A phenylalanine near the C-terminus of the target, a bacterial four-helix bundle protein, stood out in a site where hydrophobic side chains lay beside lysines and an arginine. A 79-residue minibinder was varied against this site, each step being compared with the running best. Structures and outcomes alike came from computation, not from any assay.

Target sequence: MHVNKLEDLIVWQEAKKLLIDVYSLTKKFPADEKYNLVKHIKECARNIPGNIAEGFGRFHYQDSARFYRIARGSLNELKSDIYCSLDLSYIDKADFENISKQVEYVGKLLNGTVRSLNKFNTNH

Starting binder sequence: MSKEEKLFELVKEAIEKLKEQGREELAEKYVKNEEDAKEMAKAIHSGKPEKAPIDFLIALLASGLDDIYDKIEAVLDEQ

Predicted structure:
């Protein structure tokens, strides 16, 4: 069994892919959003893999689960900002659908990570 | 069947399905042979919060094998 490094962790890999696509997406946003919506979206996108990395580094699974739940919170903030970006016409429907699929996919993996950690904690 | 035996069969089923999807590299990351499948089943059954068993379970979700993930969860919940 061969998950010894952060970069091998599937949920972190997928959160990183989302981060990259979100950063690319913000290039379409108006310049006056640079220090507003763009800043917030990028911050949310960074916090997801950042909190996954923090959880990965913890020895106790309760500490790990807390950080994965924080990552899930940041994902929900990002989801809200993506909806707002569509409503403000900063992104088109195709971009919205593509990024939303990634958000839902990362959410599925984060939820599974928390469920698995909680299951192990309970069955001890 | 014991919990470990049920988990062993589910791990083997998961690996078989990953290979059918063309995800042989992903499958071999966790389980290369029958002994690895036994070790994975024991690790899942032990309930120790080890990174590899948890990441294997996430690999199932990432591959659309949600039904096997749910079956593993159900086995762990048995009395």
């Amino acid at each position: 069994m061969h998950v010894n490094k952060l970069e091998d962790l599937i949920v972190w890999q997928e959160a990183k892919k989302l981060l990259i696509d979100v950063y690319s997406l913000t290039k379409k946003f108006p310049a006056d959003e640079k220090y507003n919506l763009v800043k917030h979206i990028k911050e949310c996108a960074r916090n997801i893999p950042g909190n996954i990395a923090e959880g990965f580094g913890r020895f106790h699974y309760q500490d790990s689960a807390r950080f994965y739940r924080i990552a899930r919170g940041s994902l929900n903030e990002l989801k809200s900002d993506i909806y707002c970006s569509l409503d403000l016409s900063y992104i088109d429907k195709a971009d919205f659908e593509n990024i939303s699929k990634q958000v839902e996919y990362v959410g599925k993996l984060l939820n599974g990570t928390v469920r698995s950690l909680n299951k192990f904690n309970t069955n001890h | 069947m014991s919990k470990e035996e049920k988990l062993f069969e589910l791990v083997k089923e998961a690996i078989e399905k990953l290979k059918e999807q063309g995800r042989e590299e992903l499958a071999e990351k966790y389980v290369k042979n029958e002994e690895d499948a036994k070790e994975m089943a024991k690790a899942i059954h032990s309930g120790k919060p080890e990174k590899a068993p948890i990441d294997f379970l996430i690999a199932l979700l990432a591959s659309g094998l949600d039904d096997i993930y749910d079956k593993i969860e159900a086995v762990l919940d048995e009395q």

The starting binder laid helix 4 across target Ile10, Leu109, Leu117 and Phe120, while acidic residues of helix 5 paired with target Lys108, Arg115 and Lys119. All substitutions below were made in the binder.

The first step put tryptophan in place of Ser46 in helix 3, which grazed target His124, and asparagine in place of Ala52 in helix 4, which rested on target Met1. Predicted affinity was on a par with the running best, and neither was kept. Trp46 found no lasting partner, while Asn52 hydrogen-bonded to target Asn4. Binder Ile54 gained target Tyr61 but binder Lys51 lost target Phe56, so gains and losses may have cancelled.

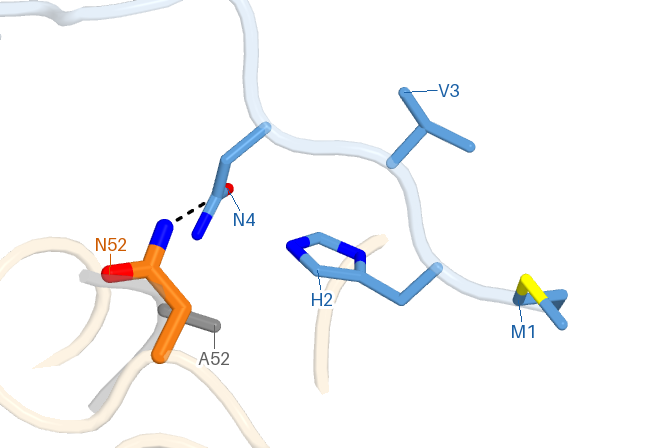
Asparagine in place of Ala52 beside target Met1 to Asn4, with the old side chain gray, the new one orange and target residues blue. Only one of the repeated predictions is pictured each time, with dashes for its possible hydrogen bonds; some don't hold up in repeat predictions, and the text doesn't count them.

The second step put isoleucine in place of Ala62 in helix 4, which lay against target Leu109 and hydrogen-bonded through its backbone to target Tyr105. Modelled binding weakened greatly, and the variant was dropped. It could not be placed reliably on the target, perhaps because a branched side chain did not fit where a methyl group had.

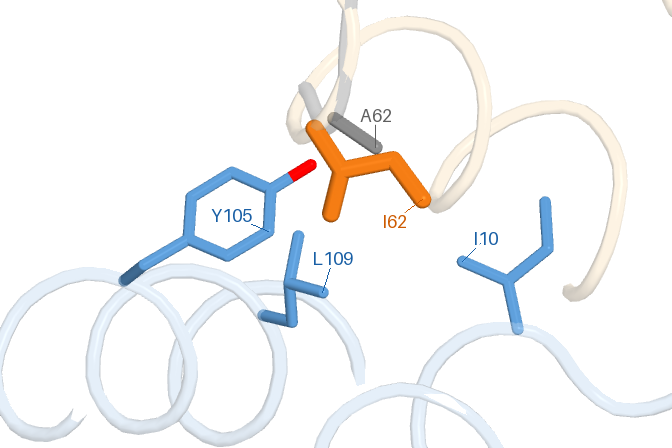
Isoleucine in place of Ala62, overlaid on the earlier pose, with target Ile10, Tyr105 and Leu109.

The third step put tryptophan in place of Glu50 in helix 4, which had no persistent contact with the target. The predicted interaction benefited, and this variant became the running best. Trp50 settled against target Tyr61, Ser64, Leu117 and Phe120 and hydrogen-bonded to the backbone of target Phe59. Its broad indole ring probably buried a largely nonpolar patch that glutamate was ill suited to cover.

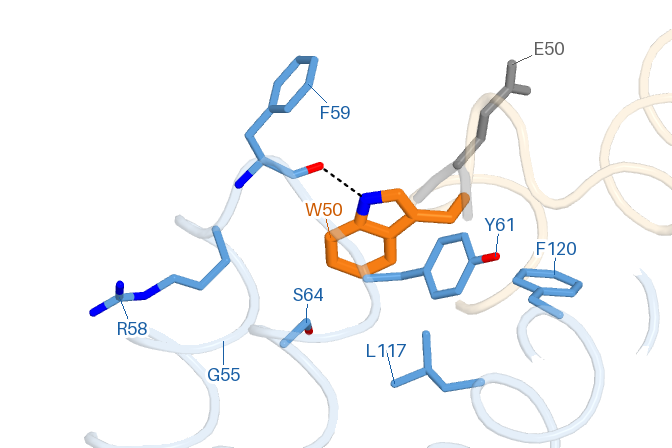
Tryptophan in place of Glu50, with target Phe59, Tyr61, Ser64, Leu117 and Phe120.

The fourth step, confined to helix 4, put lysine in place of Trp50, glycine in place of Lys51, phenylalanine in place of Asp55 and serine in place of Ile58. Besides the tryptophan's patch, the old residues had touched target Phe56 (Lys51), Val3, Leu9 and Ile10 (Asp55), and Ile10, Leu109, Gly112 and Thr113 (Ile58). The set was predicted to weaken binding and was discarded. The binder shifted, with Phe55 reaching target Phe56 and Tyr68, and Ser58 hydrogen-bonding to target Leu109 and Thr113. These contacts apparently did not repay the loss of the tryptophan's packing and of the aspartate's bond to the target Ile10 backbone, though no substitution was isolated.

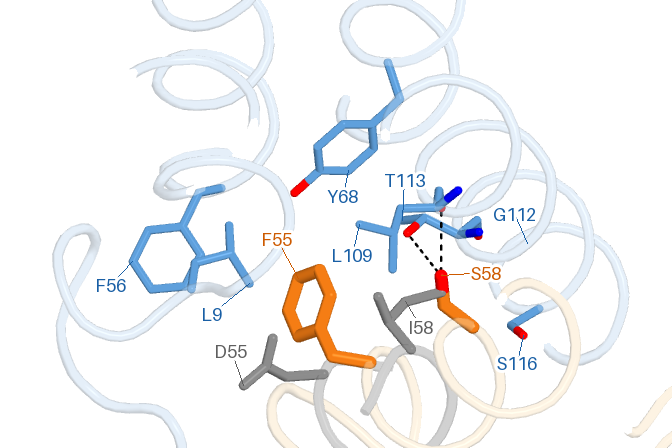
Serine in place of Ile58 and phenylalanine in place of Asp55, with target Leu9, Phe56, Tyr68, Leu109 and Thr113.

The fifth step put arginine in place of Lys29 and leucine in place of Tyr30 in helix 2, valine in place of Ile58, and phenylalanine in place of Tyr69 in helix 5. Lys29 had bonded to the backbone of target Asp8, Tyr30 had brushed the target's N-terminus, and Tyr69 had lain on target Arg115 while hydrogen-bonding to Gly112 and Ser116. Computed binding was indistinguishable from that of the running best, which stayed. Arg29 and Leu30 made only glancing contact, and Phe69 lost the hydrogen bonds. Val58 and Phe69 kept most of the original packing, which may have mattered more.

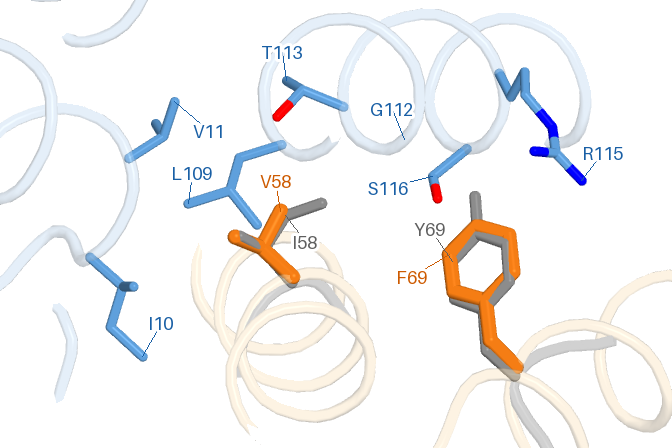
Valine in place of Ile58 and phenylalanine in place of Tyr69, with target Ile10, Leu109, Gly112, Thr113 and Arg115.

The sixth step put leucine in place of Tyr30, glycine in place of Lys51, serine in place of Ile58 and glutamate in place of Ala62. The old residues had met, respectively, the target's N-terminus, Phe56, the surface around Leu109, and Tyr105. The variant showed a large loss in predicted affinity and was set aside. No dependable binding arrangement emerged. Removing hydrophobic bulk at 58 while pressing a charge into position 62 was a plausible but unproven cause.

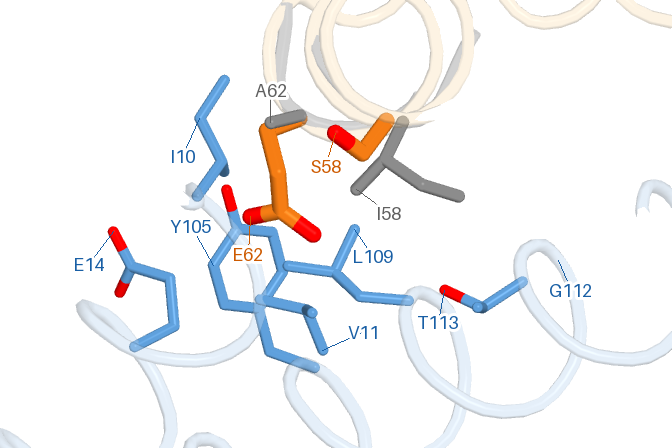
Serine in place of Ile58 and glutamate in place of Ala62, overlaid on the earlier pose, with target Ile10, Glu14, Tyr105 and Leu109.

The seventh step put glutamate in place of Lys12 in helix 1, which had no regular target partner, and valine in place of Ala59 in helix 4, which just reached target Ile10. Modelled binding weakened sharply, and the pair was not retained. Glu12 stayed free of the target and Val59 pressed against Ile10. Binder Leu61 lost target Lys108 and binder Trp50 lost its hydrogen bond, but new packing appeared elsewhere, and the contacts did not explain so large a fall.

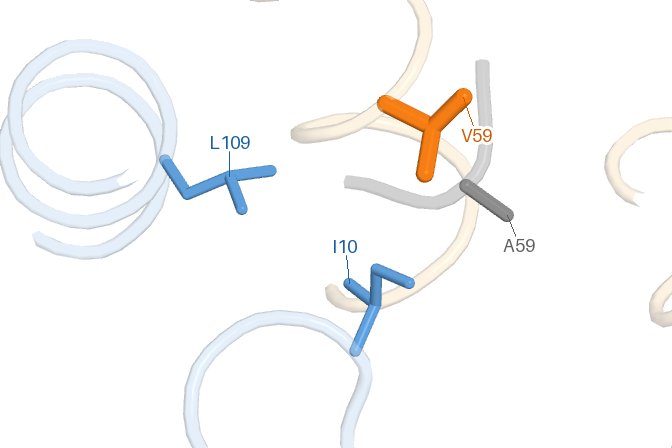
Valine in place of Ala59, with target Ile10 and Leu109.

The eighth step put methionine in place of Pro53 in helix 4, which lay on target Phe120. The predicted interaction was essentially unaffected, so proline stayed. Met53 covered the same ring while binder Trp50 lost touch with it, suggesting an exchange of contacts with no net gain.

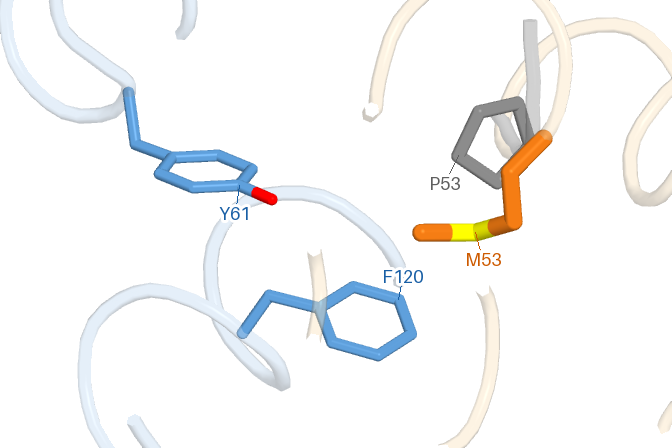
Methionine in place of Pro53, with target Tyr61 and Phe120.

The ninth step put glutamine in place of Lys29, the partner of target Asp8, and leucine in place of Ala52, which touched target Met1. The pair was expected to weaken binding and was not adopted. Gln29 held no contact, and Leu52 stayed on Met1 while binder Met40 lost it. Either the missing positive charge or crowding at the target's N-terminus could have been responsible.

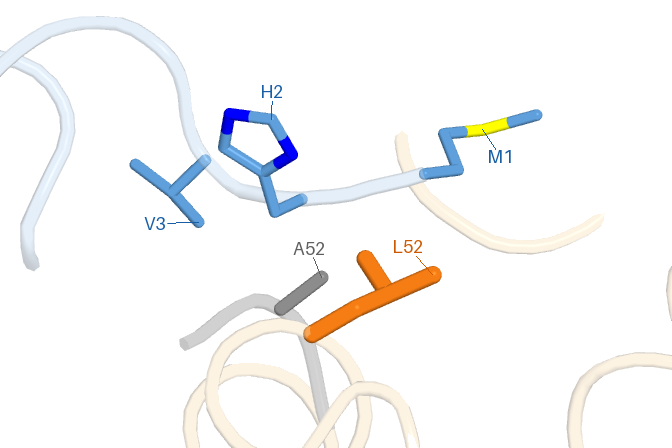
Leucine in place of Ala52, with target Met1, His2 and Val3.

The tenth step put alanine in place of Gly47, leucine in place of Ala52, valine in place of Leu61 and phenylalanine in place of Leu76. Gly47, in the loop before helix 4, had skimmed target Tyr61 and Phe120, and Ala52 had touched target Met1. Leu61 in helix 4 had met target Lys108, and Leu76 in helix 5 target Lys119 and Asn123. Computed binding was inferior, and the running best stood. Ala47 and Phe76 both reached target Phe120 and His124, Leu52 added target His2 and Val61 added target Leu109. Binder Ile58, however, lost target Ile10, so bulk at the edges may have unseated the centre.

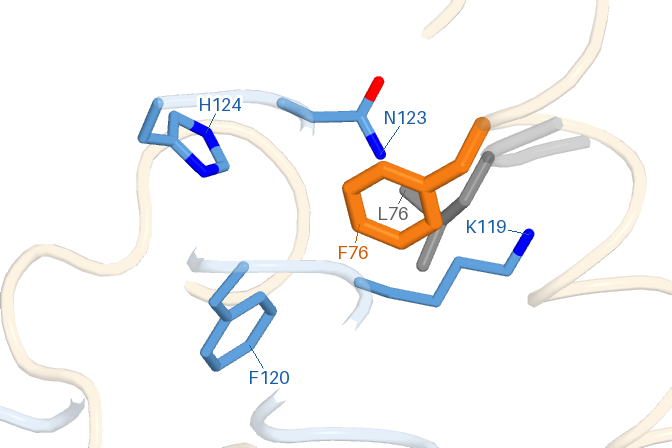
Phenylalanine in place of Leu76, with target Lys119, Phe120, Asn123 and His124.

The eleventh step put isoleucine in place of His45 in helix 3, aspartate in place of Pro49 in the following loop, and alanine in place of both Pro53 and Ser63 in helix 4. His45 had grazed target His124 and Pro53 had lain on target Phe120, while the others lacked steady contacts. Predicted affinity rose, and all four were carried forward. Direct contacts changed little, with Asp49 just reaching target Met1. Binder Gly47, Lys51 and Ile54 gained contacts with target Tyr61, Arg58 and Thr113, respectively. Replacing the prolines may have let the backbone settle more closely, but no one substitution could be credited.

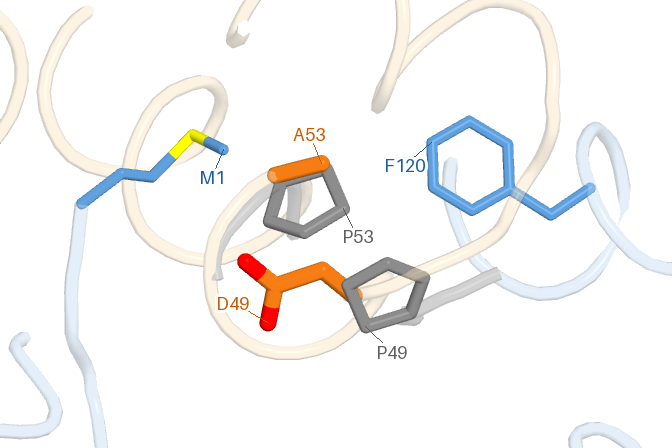
Alanine in place of Pro53 and aspartate in place of Pro49, with target Met1 and Phe120.

The twelfth step put lysine in place of Met40 in helix 3 and tryptophan in place of Ala52. Both old residues had touched target Met1, and Ala52 also Val3. Modelled binding weakened greatly, and both were rejected. Lys40 nearly left Met1, and Trp52 lay against target His2 and Val3 instead. A charge and a large ring probably disrupted a small nonpolar cluster, though their shares were unknown.

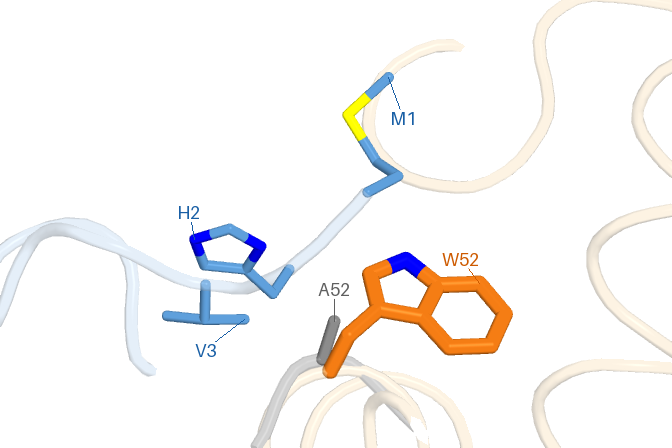
Tryptophan in place of Ala52, with target Met1, His2 and Val3.

The thirteenth step put valine in place of Ala62, next to target Tyr105 and Leu109. The predicted interaction suffered badly, and alanine remained. Val62 still touched Leu109, but the bond to Tyr105 vanished, as did the binder's Leu61 hydrogen bond to target Lys108 and its Asp70 salt bridge to target Arg115. As with isoleucine and glutamate, extra bulk probably prevented close approach.

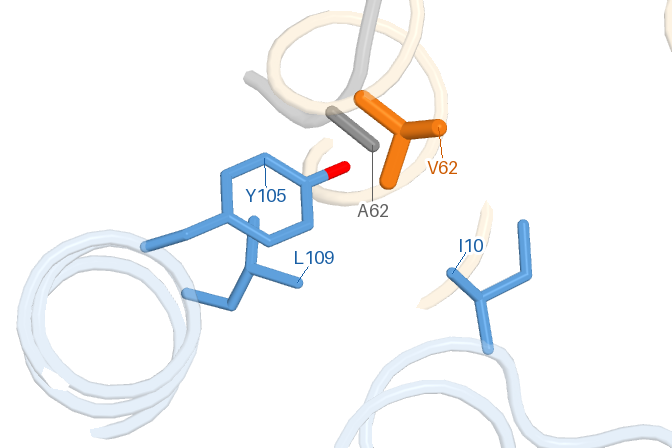
Valine in place of Ala62, with target Ile10, Tyr105 and Leu109.

The fourteenth step put glutamate alone in place of Lys12, which had no lasting target contact. It was predicted to leave binding about unchanged and was not kept. Glu12 likewise touched nothing on the target, so charge there seemed to matter little in this design.

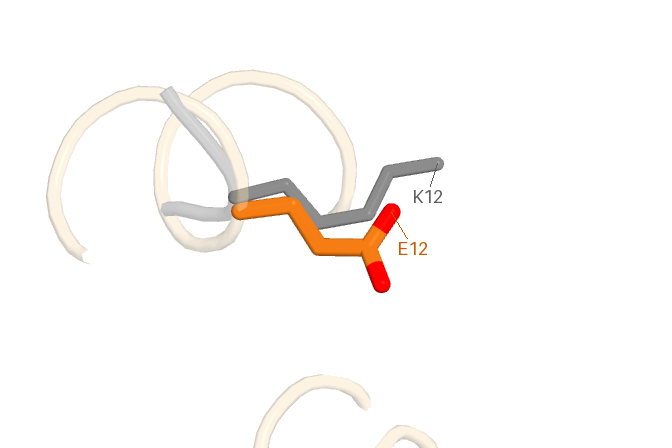
Glutamate in place of Lys12, with no target residue near enough to draw.

The fifteenth step put leucine in place of Ala59, at the edge of target Ile10. Computed binding was inferior to that of the running best, which was retained. Leu59 made firmer contact with Ile10, but binder Lys29, Ala52 and Leu76 lost their links to target Asp8, Val3 and Lys119, respectively. Leucine may have been long enough to wedge neighbouring contacts apart.

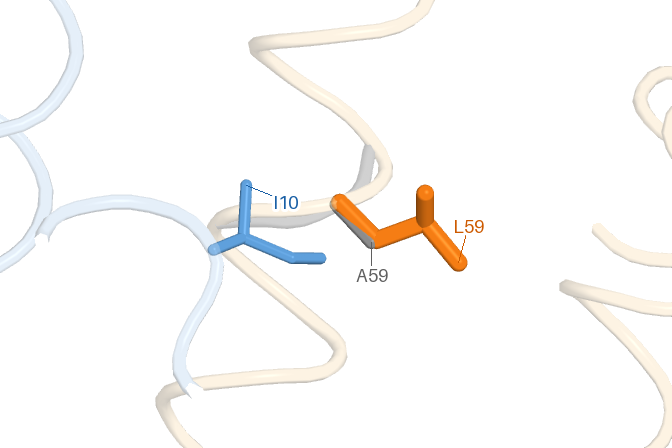
Leucine in place of Ala59, with target Ile10.

The sixteenth step put glutamate in place of Lys29, which bonded to the backbone of target Asp8. Predicted affinity fell, and lysine was kept. Glu29 only brushed target His2. A carboxylate cannot donate that hydrogen bond and was probably repelled by the aspartate, consistent with arginine having been tolerated here in combination.

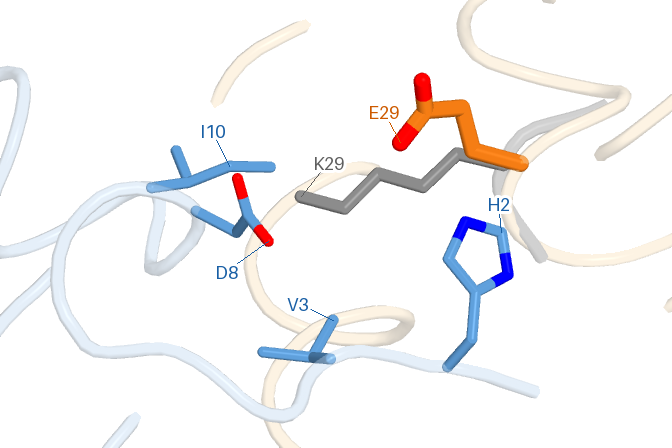
Glutamate in place of Lys29, with target His2, Val3, Asp8 and Ile10.

The seventeenth step put valine alone in place of Ala59, which lightly touched target Ile10. Modelled binding strengthened, giving a new running best. Val59 nestled against Ile10, and binder Tyr30 and Leu57 gained target Val3 and Phe120, although some other contacts lapsed. Valine may have filled a gap too small for leucine. Its large predicted loss alongside Glu12 in an earlier design suggested that the benefit depended on context.

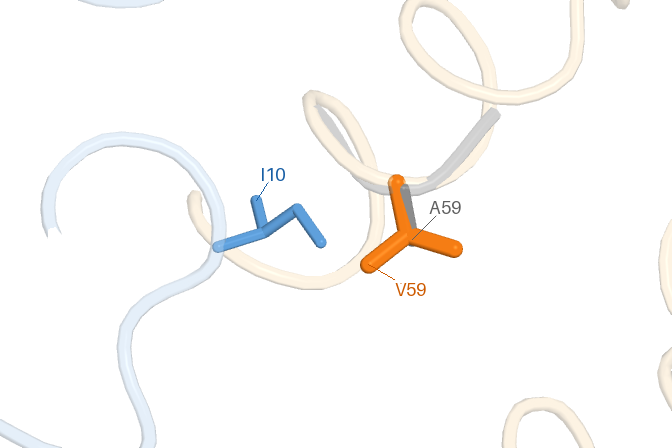
Valine in place of Ala59, with target Ile10.

The eighteenth step put arginine in place of Tyr30, which lay on target Val3, and alanine in place of Val59, which lay on target Ile10. The predicted interaction benefited, and both were adopted. Arg30 hydrogen-bonded to target Asn4, binder Lys29 formed a salt bridge with target Asp8, and Ala59 again only skimmed Ile10. Because the variant differed from the eleventh-step design solely at position 30, arginine was the likely source of the gain, its long, charged side chain suiting this polar edge.

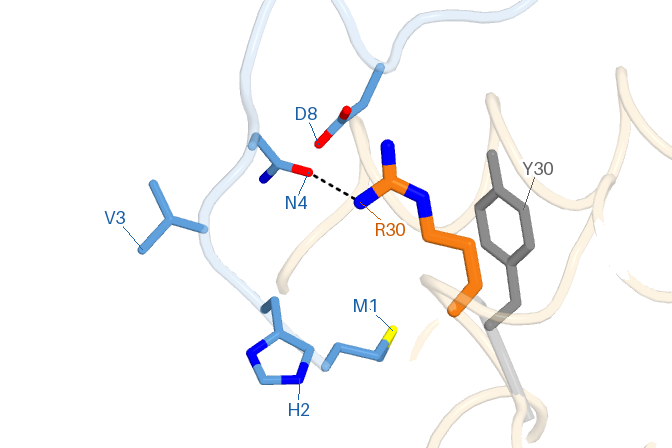
Arginine in place of Tyr30, with target Met1 to Asn4 and Asp8.

This design was the best overall, with a confidently modelled interface and far better predicted binding than the start. It carried Arg30, Ile45, Asp49, Trp50, Ala53 and Ala63.

Final binder sequence: MSKEEKLFELVKEAIEKLKEQGREELAEKRVKNEEDAKEMAKAIISGKDWKAAIDFLIALLAAGLDDIYDKIEAVLDEQ

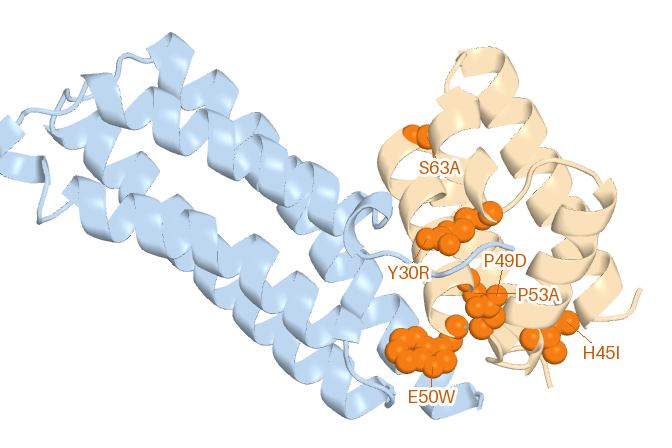
The final complex, with the target pale blue, the binder pale orange and side chains that differ from the start as orange spheres.

The predictions favored a binder with tryptophan at 50 covering target Tyr61, Leu117 and Phe120, supported by aliphatic side chains at 54 and 58, the latter over target Ile10 and Leu109. Around this core they favored lysine at 29 facing target Asp8 and arginine at 30 facing target Asn4. Binder Asp55 held the target Ile10 backbone, and binder Asp66, Asp70, Glu73 and Asp77 matched target Lys108, Arg115 and Lys119, although none of these acids was tested alone. The predictions favored alanine at 62, where every larger residue tried came with a large loss, and alanine or, depending on context, valine at 59. They disfavored leucine at 59, an acid at 29 and, less certainly, serine at 58 or bulky hydrophobic residues at 52.